# Mutating a minibinder against a universal stress protein

The target is a universal stress protein from the Terrabacteria group, or possibly one domain of it. Its binding site comprises a β-strand with the neighboring helices and loops.

Target sequence: MYKHILVPLDGSKMAERAIPYATELCKGATTVTLFQVVHLPLPLAAPEVSLAVPMPGKDELLQEARAYLGDIAAKLRPEGVNVKIAAVERDVVADAVVEYAAEHDISLIVMTTHGRSGLSRLVFGSVAESIVRHAPCPVLLIRTNED

Starting 64-residue minibinder: MEKKEELYLVLKIKDPSSEELIKEVIKAVAKVQGEDPDDIEVEELEDGEVVYRFKNAEIYFLFV

A model of the two together, with the target as the first chain:
């Protein structure tokens, strides 16, 4: 029984294409968690310019991610979806997803992946590949192609 | 105008819970695409993989 579905999102409309599949898989008390990993920006190369430019802090990035996820969750709740949101700061997206899934007993991950024209159907993007290899649960991938 | 969506359900172990998830995924995809799940074509490929073909989507099942 799939009780808890994790949907990794990144602010893009492409990643959001996973949402209808996740909500359609909800049955009874199934929970859907919308999940975003944020990255702390680091100044690079030109220190005299970089030091003069304000950079967002960890709490600000997490608040922005939670606001984004919250807007989506608010649209799903009237449809009867038991939805939660979560945002974390991590360097490696796949690690954050796998760790979250293990810690919260996620039973299914539903996410999009990018593909390139002319490649084998078994070749996924590096994030998706790492998640499918290491996740503690099944993964539903929606391959998106850009024309 | 619309392109066919490709979905991959990646499973860890072939067992009864995996077969139940496969059925649920097929129904969910049919509903998202607005298609009748009874009109789905099933094709077994040479390597034993099974593809479920809709008008606007295909579903592949993989074990890792």
């Amino acid at each position: 029984m799939y009780k808890h579905i994790l949907v990794p999102l990144d602010g893009s409309k492409m990643a959001e294409r996973a949402i209808p599949y996740a909500t359609e898989l909800c049955k009874g008390a199934t929970t859907v968690t919308l999940f975003q990993v944020v990255h702390l920006p680091l100044p690079l190369a030109a220190p005299e310019v970089s030091l003069a430019v304000p950079m967002p802090g960890k709490d600000e990035l997490l608040q922005e991610a939670r606001a984004y996820l919250g807007d989506i969750a608010a649209k799903l709740r009237p449809e009867g979806v038991n939805v939660k949101i979560a945002a974390v700061e991590r360097d490696v997206v796949a690690d954050a997803v796998v760790e979250y899934a293990a810690e919260h007993d996620i039973s299914l991950i539903v996410m999009t992946t990018h593909g390139r024209s002319g490649l084998s159907r078994l070749v996924f993007g590096s994030v998706a590949e790492s998640i499918v290899r290491h996740a503690p649960c099944p993964v539903l991938l929606i391959r998106t192609n850009e024309d | 105008m619309e392109k066919k969506e490709e979905l991959y359900l990646v499973l860890k172990i072939k067992d009864p819970s995996s077969e139940e998830l496969i059925k649920e995924v097929i129904k969910a995809v049919a509903k998202v695409q607005g298609e009748d799940p009874d009109d789905i074509e099933v094709e077994e490929l040479e390597d034993g993989e099974v593809v479920y073909r809709f008008k606007n989507a295909e579903i592949y099942f993989l074990f890792v």

The binder's first strand pairs with the target strand spanning V139 to R143, while its first helix lies against the target helix carrying Y21, E24 and L25. None of these binders has been made or assayed; all structures and binding effects are computed. Each mutant is built on and compared with the baseline, the best design so far. Mutations always refer to the binder.

## 1. E5->T

E5, in the first strand, forms a salt bridge with target R17 and both hydrogen-bonds to and rests against target Y21. Swapping in E5->T is predicted to leave an equally good binder, so the baseline stands. T5 only grazes target Y21 and I142, suggesting that the glutamate's polar contacts add little net strength.

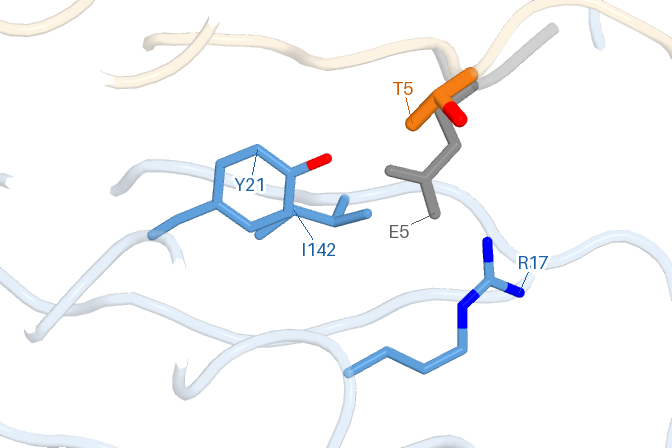
E5->T near target R17, Y21 and I142, with the old side chain gray, the new one orange and target residues blue. These views use one predicted model apiece and draw its polar contacts as dashes; the text goes by what most predictions agree on, which may be fewer bonds.

## 2. E5->T/L7->Y/I26->K

E5 engages target R17 and Y21, L7 nestles among target Y21, L140 and I142, and helix residue I26 has no stable target contact. The combination is predicted to be highly detrimental to binding. Y7 lies against target T144 instead, T5 brushes target N145, and K26 remains unengaged. Since E5->T alone is neutral, a plausible cause is that tyrosine fits leucine's hydrophobic site poorly, although I26->K may contribute.

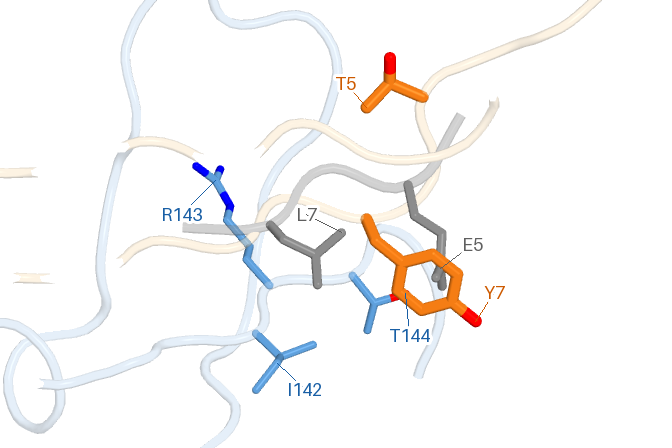
L7->Y and E5->T near target I142, R143 and T144, with the old binder overlaid on the new pose.

## 3. K3->P/V10->I/E49->R

Loop residue K3 skims target N145 and D147, V10 contacts target V132 and pairs with the target V139 backbone, and third-strand E49 has no regular partner. Together these mutations are a predicted improvement for binding, and all three enter the baseline. I10 keeps the pairing and extends its packing to target F124 and V139. P3 makes a backbone hydrogen bond to target N145 and R49 grazes target L119, while binder E6 stops packing against target R143. Fuller hydrophobic packing and a stiffer loop could both help, but no mutation is isolated.

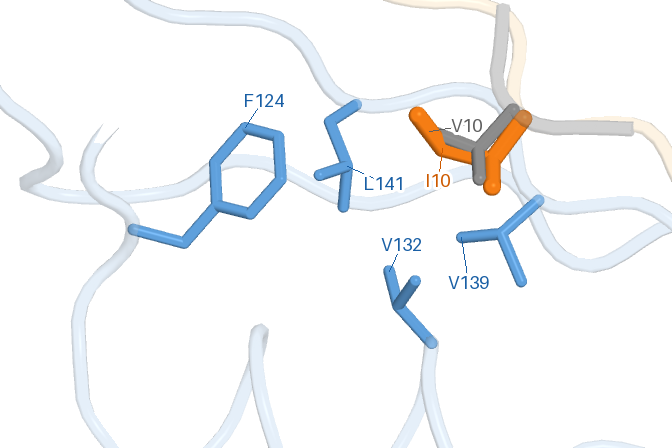
V10->I with target F124, V132, V139 and L141.

## 4. L7->W/K12->M/V64->Y

L7 sits among target Y21, L140 and I142. Loop residue K12 hydrogen-bonds to the backbone of target V132 and A135 and touches C137, while terminal V64 brushes target V132. The modelled interaction loses much of its strength against the baseline. The binder shifts, leaving W7 only glancing contacts with target R143 to N145 and parting binder E5 from target R17. M12 meets target L108 and L140, and Y64 meets target V132. An oversized ring at position 7 and the loss of lysine's hydrogen bonds are both possible causes.

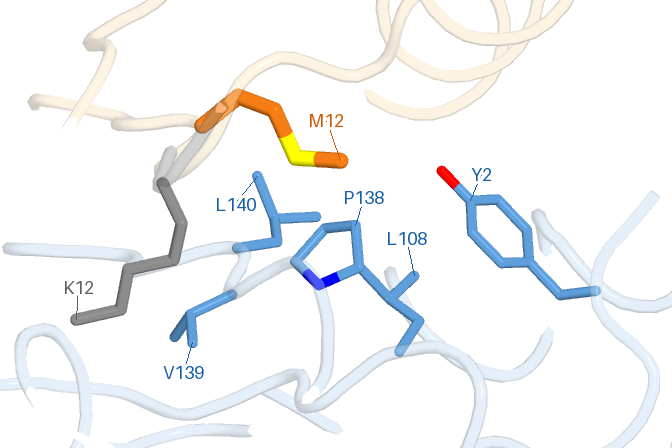
K12->M near target Y2, L108, P138 and L140, with the old binder overlaid on the new pose.

## 5. Y60->W

Y60, in the fourth strand, makes no lasting contact with the target. Swapping in Y60->W leaves predicted binding about the same, and the baseline is retained. W60 also stays off the interface, which probably explains the tolerance.

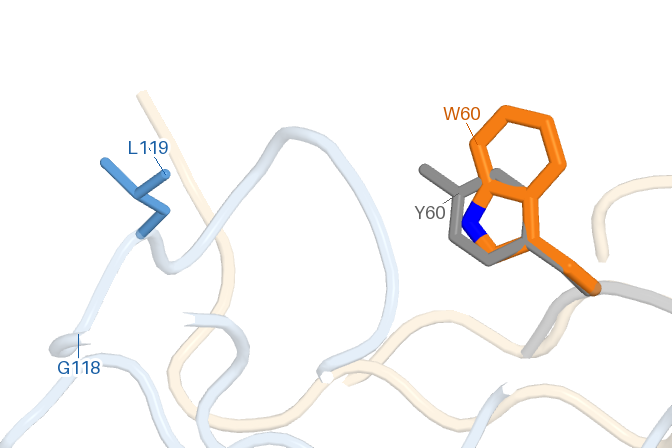
Y60->W with target G118 and L119.

## 6. V25->I/K31->R/V32->L

Along the binder helix, V25 contacts target L25 and L140, K31 forms a salt bridge with target E24, and V32 rests on target P20, Y21 and E24. Relative to the baseline, the set is expected to be detrimental to binding. All those contacts persist, and R31 adds a hydrogen bond to the target E24 backbone but comes close to the positive target K27. Charge repulsion or crowding by the larger side chains may be responsible.

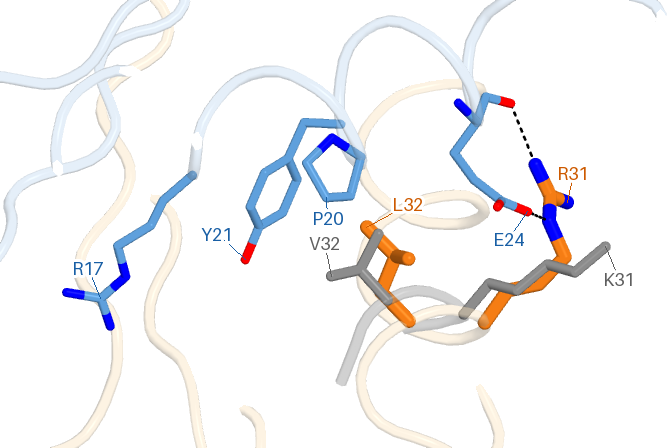
V32->L and K31->R with target R17, P20, Y21 and E24.

## 7. K4->L/E5->Q/R53->V

Loop residue K4 pairs with the backbone of target N145, E5 engages target R17, Y21 and T144, and third-strand R53 has no steady partner on the target. These mutations are a large predicted setback for binding. L4 loses the pairing and Q5 retains only a hydrogen bond to target R17, although binder Y8 gains contact with target R143. This end of the strand may loosen, or losing R53 may affect the binder itself.

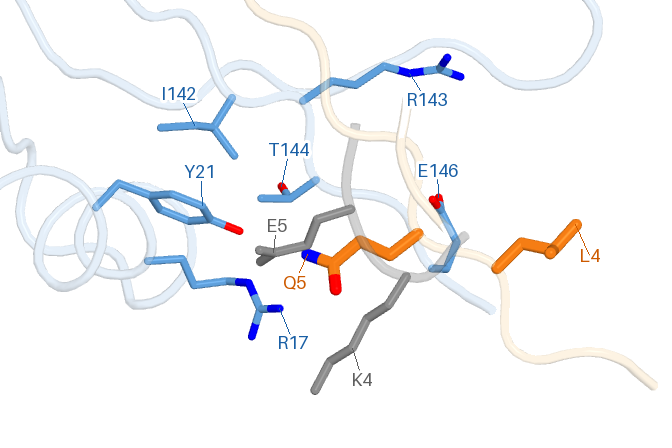
E5->Q and K4->L with target R17, Y21, R143 and T144.

## 8. S17->A

S17, early in the helix, has no consistent target contact. The interaction made by this mutant keeps about the predicted strength of the baseline, which is unchanged. A17 hydrogen-bonds to target Y2 through its backbone, something serine could also do.

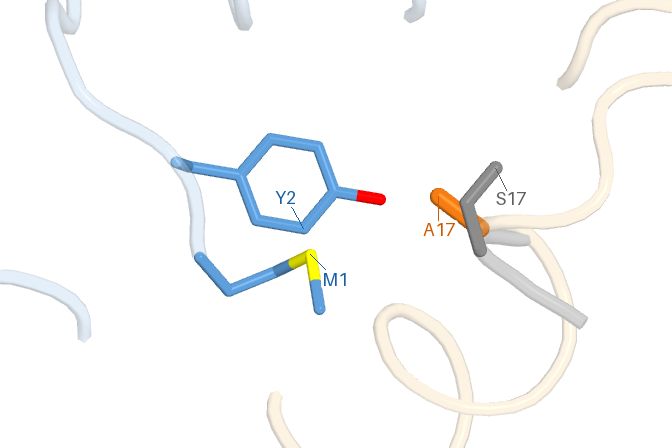
S17->A with target M1 and Y2.

## 9. E2->R/E5->M/Y60->N

Loop residue E2 grazes target S117 and N145, E5 bonds with target R17, Y21 and T144, and Y60 lies off the interface. Swapping in all three is predicted to give a comparable binder, and none is kept. R2 and N60 make no stable contacts, while M5 packs against target I142 and T144 and binder E6 regains its packing on target R143. This packing may offset the lost polar bonds.

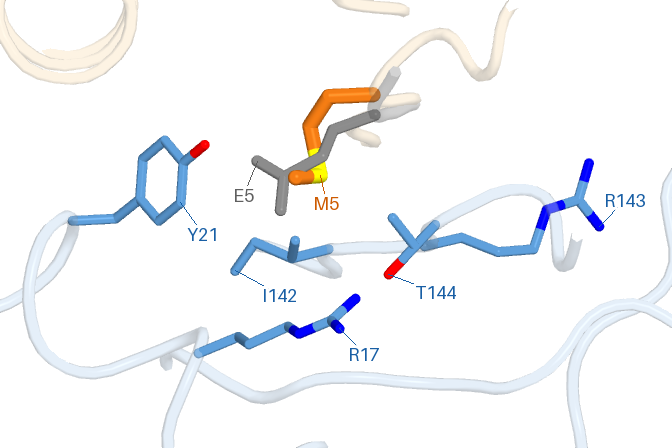
E5->M with target R17, Y21, I142 and T144.

## 10. E5->Q

This mutation removes the charge that pairs E5 with target R17, beside target Y21 and T144. It is computed to be neutral for binding and is not adopted. Q5 instead hydrogen-bonds to the target R143 backbone, and the salt bridge from binder E24 to target K27 disappears. The loss in mutant 7 therefore seems to require K4->L or R53->V, perhaps acting with E5->Q.

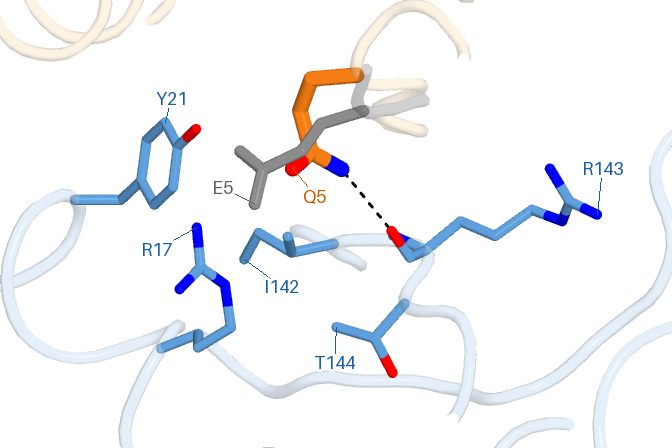
E5->Q with target R17, Y21, R143 and T144.

## 11. Y8->F/E19->L/N56->L

Y8 lies against target L122 and F124 and pairs with the target L141 backbone; helix residue E19 and loop residue N56 have no persistent target contacts. The set is a neutral change for predicted binding, so the baseline stays. F8 keeps the pairing and contacts target F124, L141 and R143, while neither leucine engages. The tyrosine hydroxyl appears dispensable.

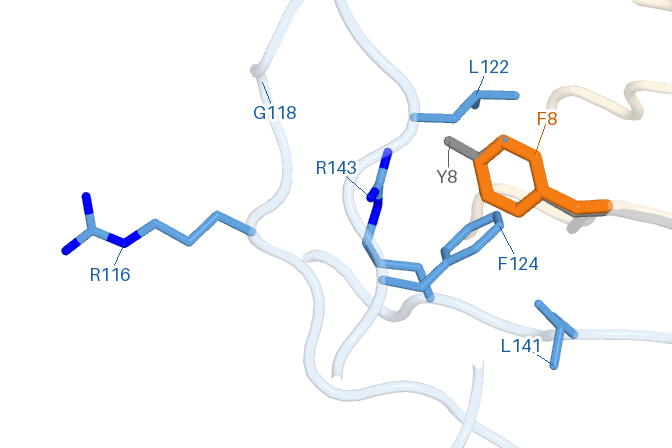
Y8->F with target L122, F124, L141 and R143.

## 12. E6->F/A28->Y/V64->A

E6 touches target S117 and holds target R143 by backbone pairing and a salt bridge. Helix residue A28 fits against target E24 and L25, and V64 skims target V132. The modelled interaction is far weaker than the baseline's. F6 keeps the pairing without the salt bridge, Y28 contacts only target L25, and A64 is unengaged. The pose shifts, drawing binder L21 off target L108 and P138. Tyrosine may wedge the helices apart, though the lost charge pair could also matter.

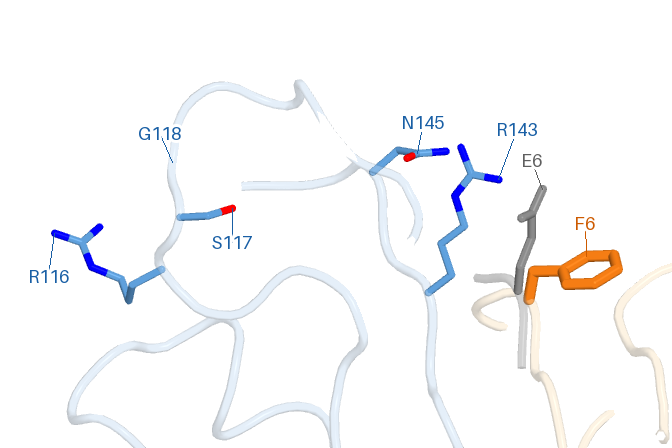
E6->F with target R116, S117, R143 and N145.

## 13. E5->I/L7->N/L11->E

In the first strand, E5 bonds with target R17, Y21 and T144, L7 contacts target Y21, L140 and I142, and L11 covers target P138. Swapping in these mutations is predicted to leave a much weaker binder. In a shifted pose, I5 has no steady contact, N7 hydrogen-bonds to target Y21 but loses L140, and E11 remains on target P138. Binder L21 again leaves target L108 and P138. Placing polar groups against this nonpolar surface is probably costly.

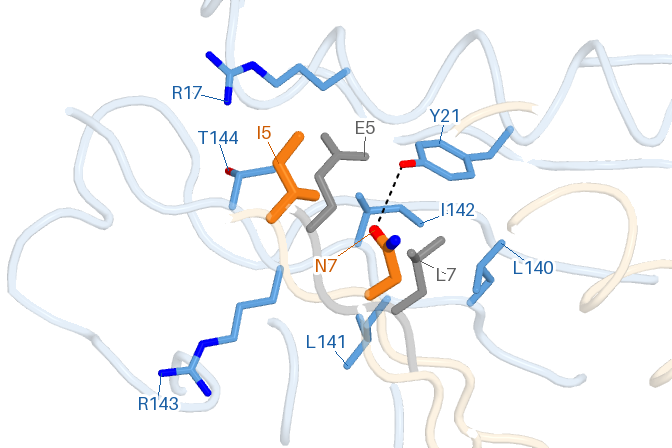
E5->I and L7->N with target R17, Y21, L140 and I142.

## 14. P3->G/L9->K/E24->V

P3 makes a backbone hydrogen bond to target N145, strand residue L9 rests on target L140, and the binder's helix residue E24 forms a salt bridge with target K27. The combination is expected to be severely detrimental to binding. The binder adopts a different pose, with G3 and K9 disengaged and V24 just reaching target L25. A charge in place of a hydrophobic strand residue is a likely cause, though it is not tested alone.

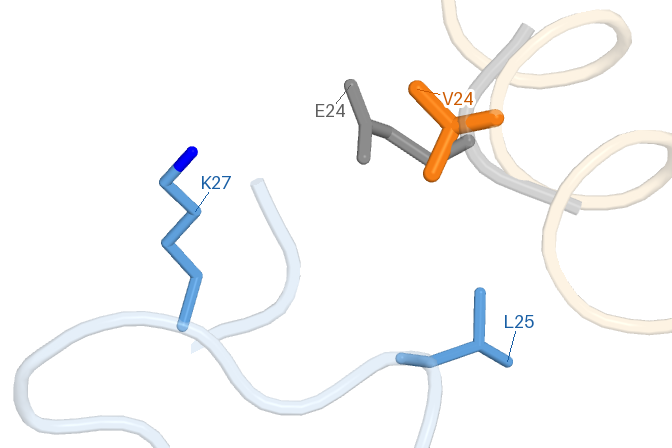
E24->V with target L25 and K27.

## 15. M1->G

M1, at the binder's N-terminus, has no sustained target contact. M1->G is a predicted improvement for binding and joins the baseline. G1 does not engage the target either, so the contacts do not explain the gain.

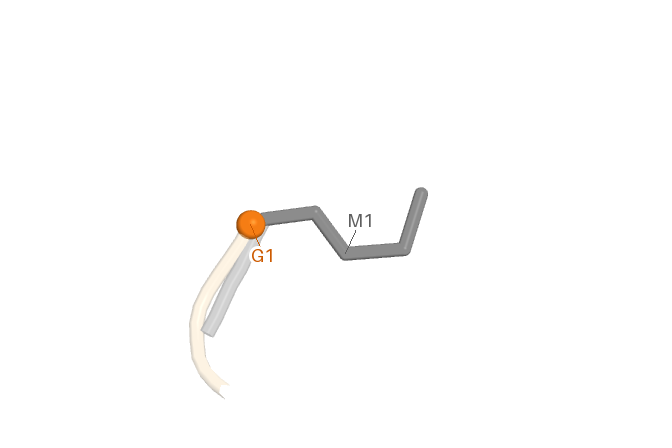
M1->G, with no target residue near enough to draw.

## 16. E24->R

Binder E24 lies against target K27 and forms a salt bridge with it. The interaction made by E24->R roughly keeps the predicted strength of the baseline, which stands. R24 hydrogen-bonds to the target L25 backbone, possibly compensating for the lost bridge. That bridge thus seems inessential, and its loss alone is unlikely to explain mutant 14.

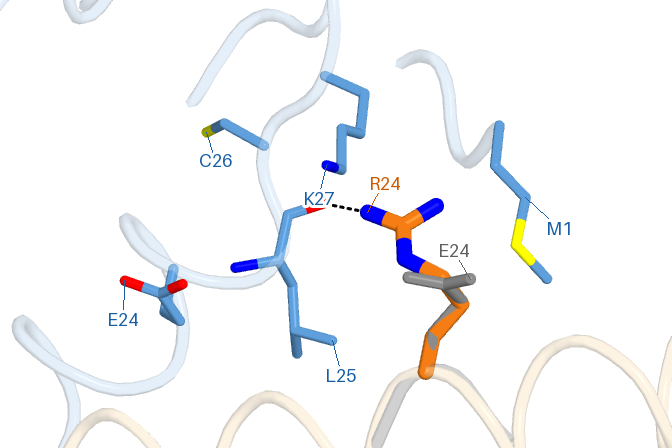
E24->R with target E24, L25, C26 and K27.

## Final design and interface preferences

The best design is mutant 15, carrying M1->G/K3->P/V10->I/E49->R. It is predicted to bind better than the starting design, and its interface is modelled with confidence.

Final sequence: GEPKEELYLILKIKDPSSEELIKEVIKAVAKVQGEDPDDIEVEELEDGRVVYRFKNAEIYFLFV

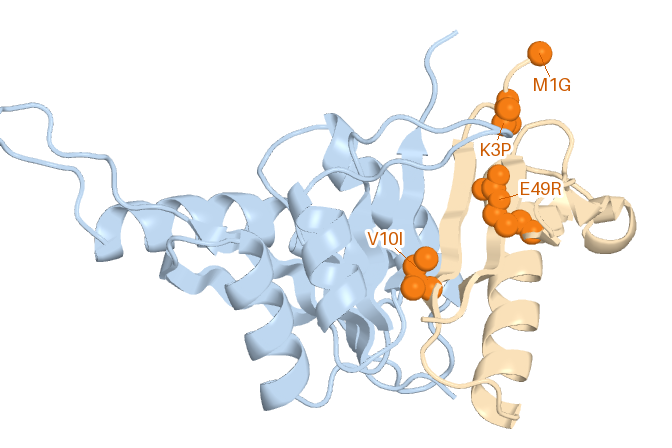
The final complex, with the target pale blue, the binder pale orange and side chains that differ from the start as orange spheres.

The predictions favor a binder strand whose positions 6, 8 and 10 pair with the backbone of target R143, L141 and V139. Its packing residues are best kept hydrophobic: leucines at 7, 9 and 11 against target Y21, I142, L140 and P138, an aromatic ring at 8 by target F124, and a branched residue at 10 by target V132. Isoleucine there is favored in company with P3 and R49. Binder K4, E6 and K12 supply flanking hydrogen bonds worth retaining.

On the helix, the favored pattern is L21 against target Y2, L108 and P138, compact A28 and V32 against the target helix, and K31 opposite target E24. Binder positions 5, 17, 24 and 60 each tolerate at least one substitution.

The predictions argue against aromatic or polar residues at 7, charges at 9 or 11, and added bulk on the helix face. Each warning rests on combined mutations, so it is firmer as a pattern than for any single position.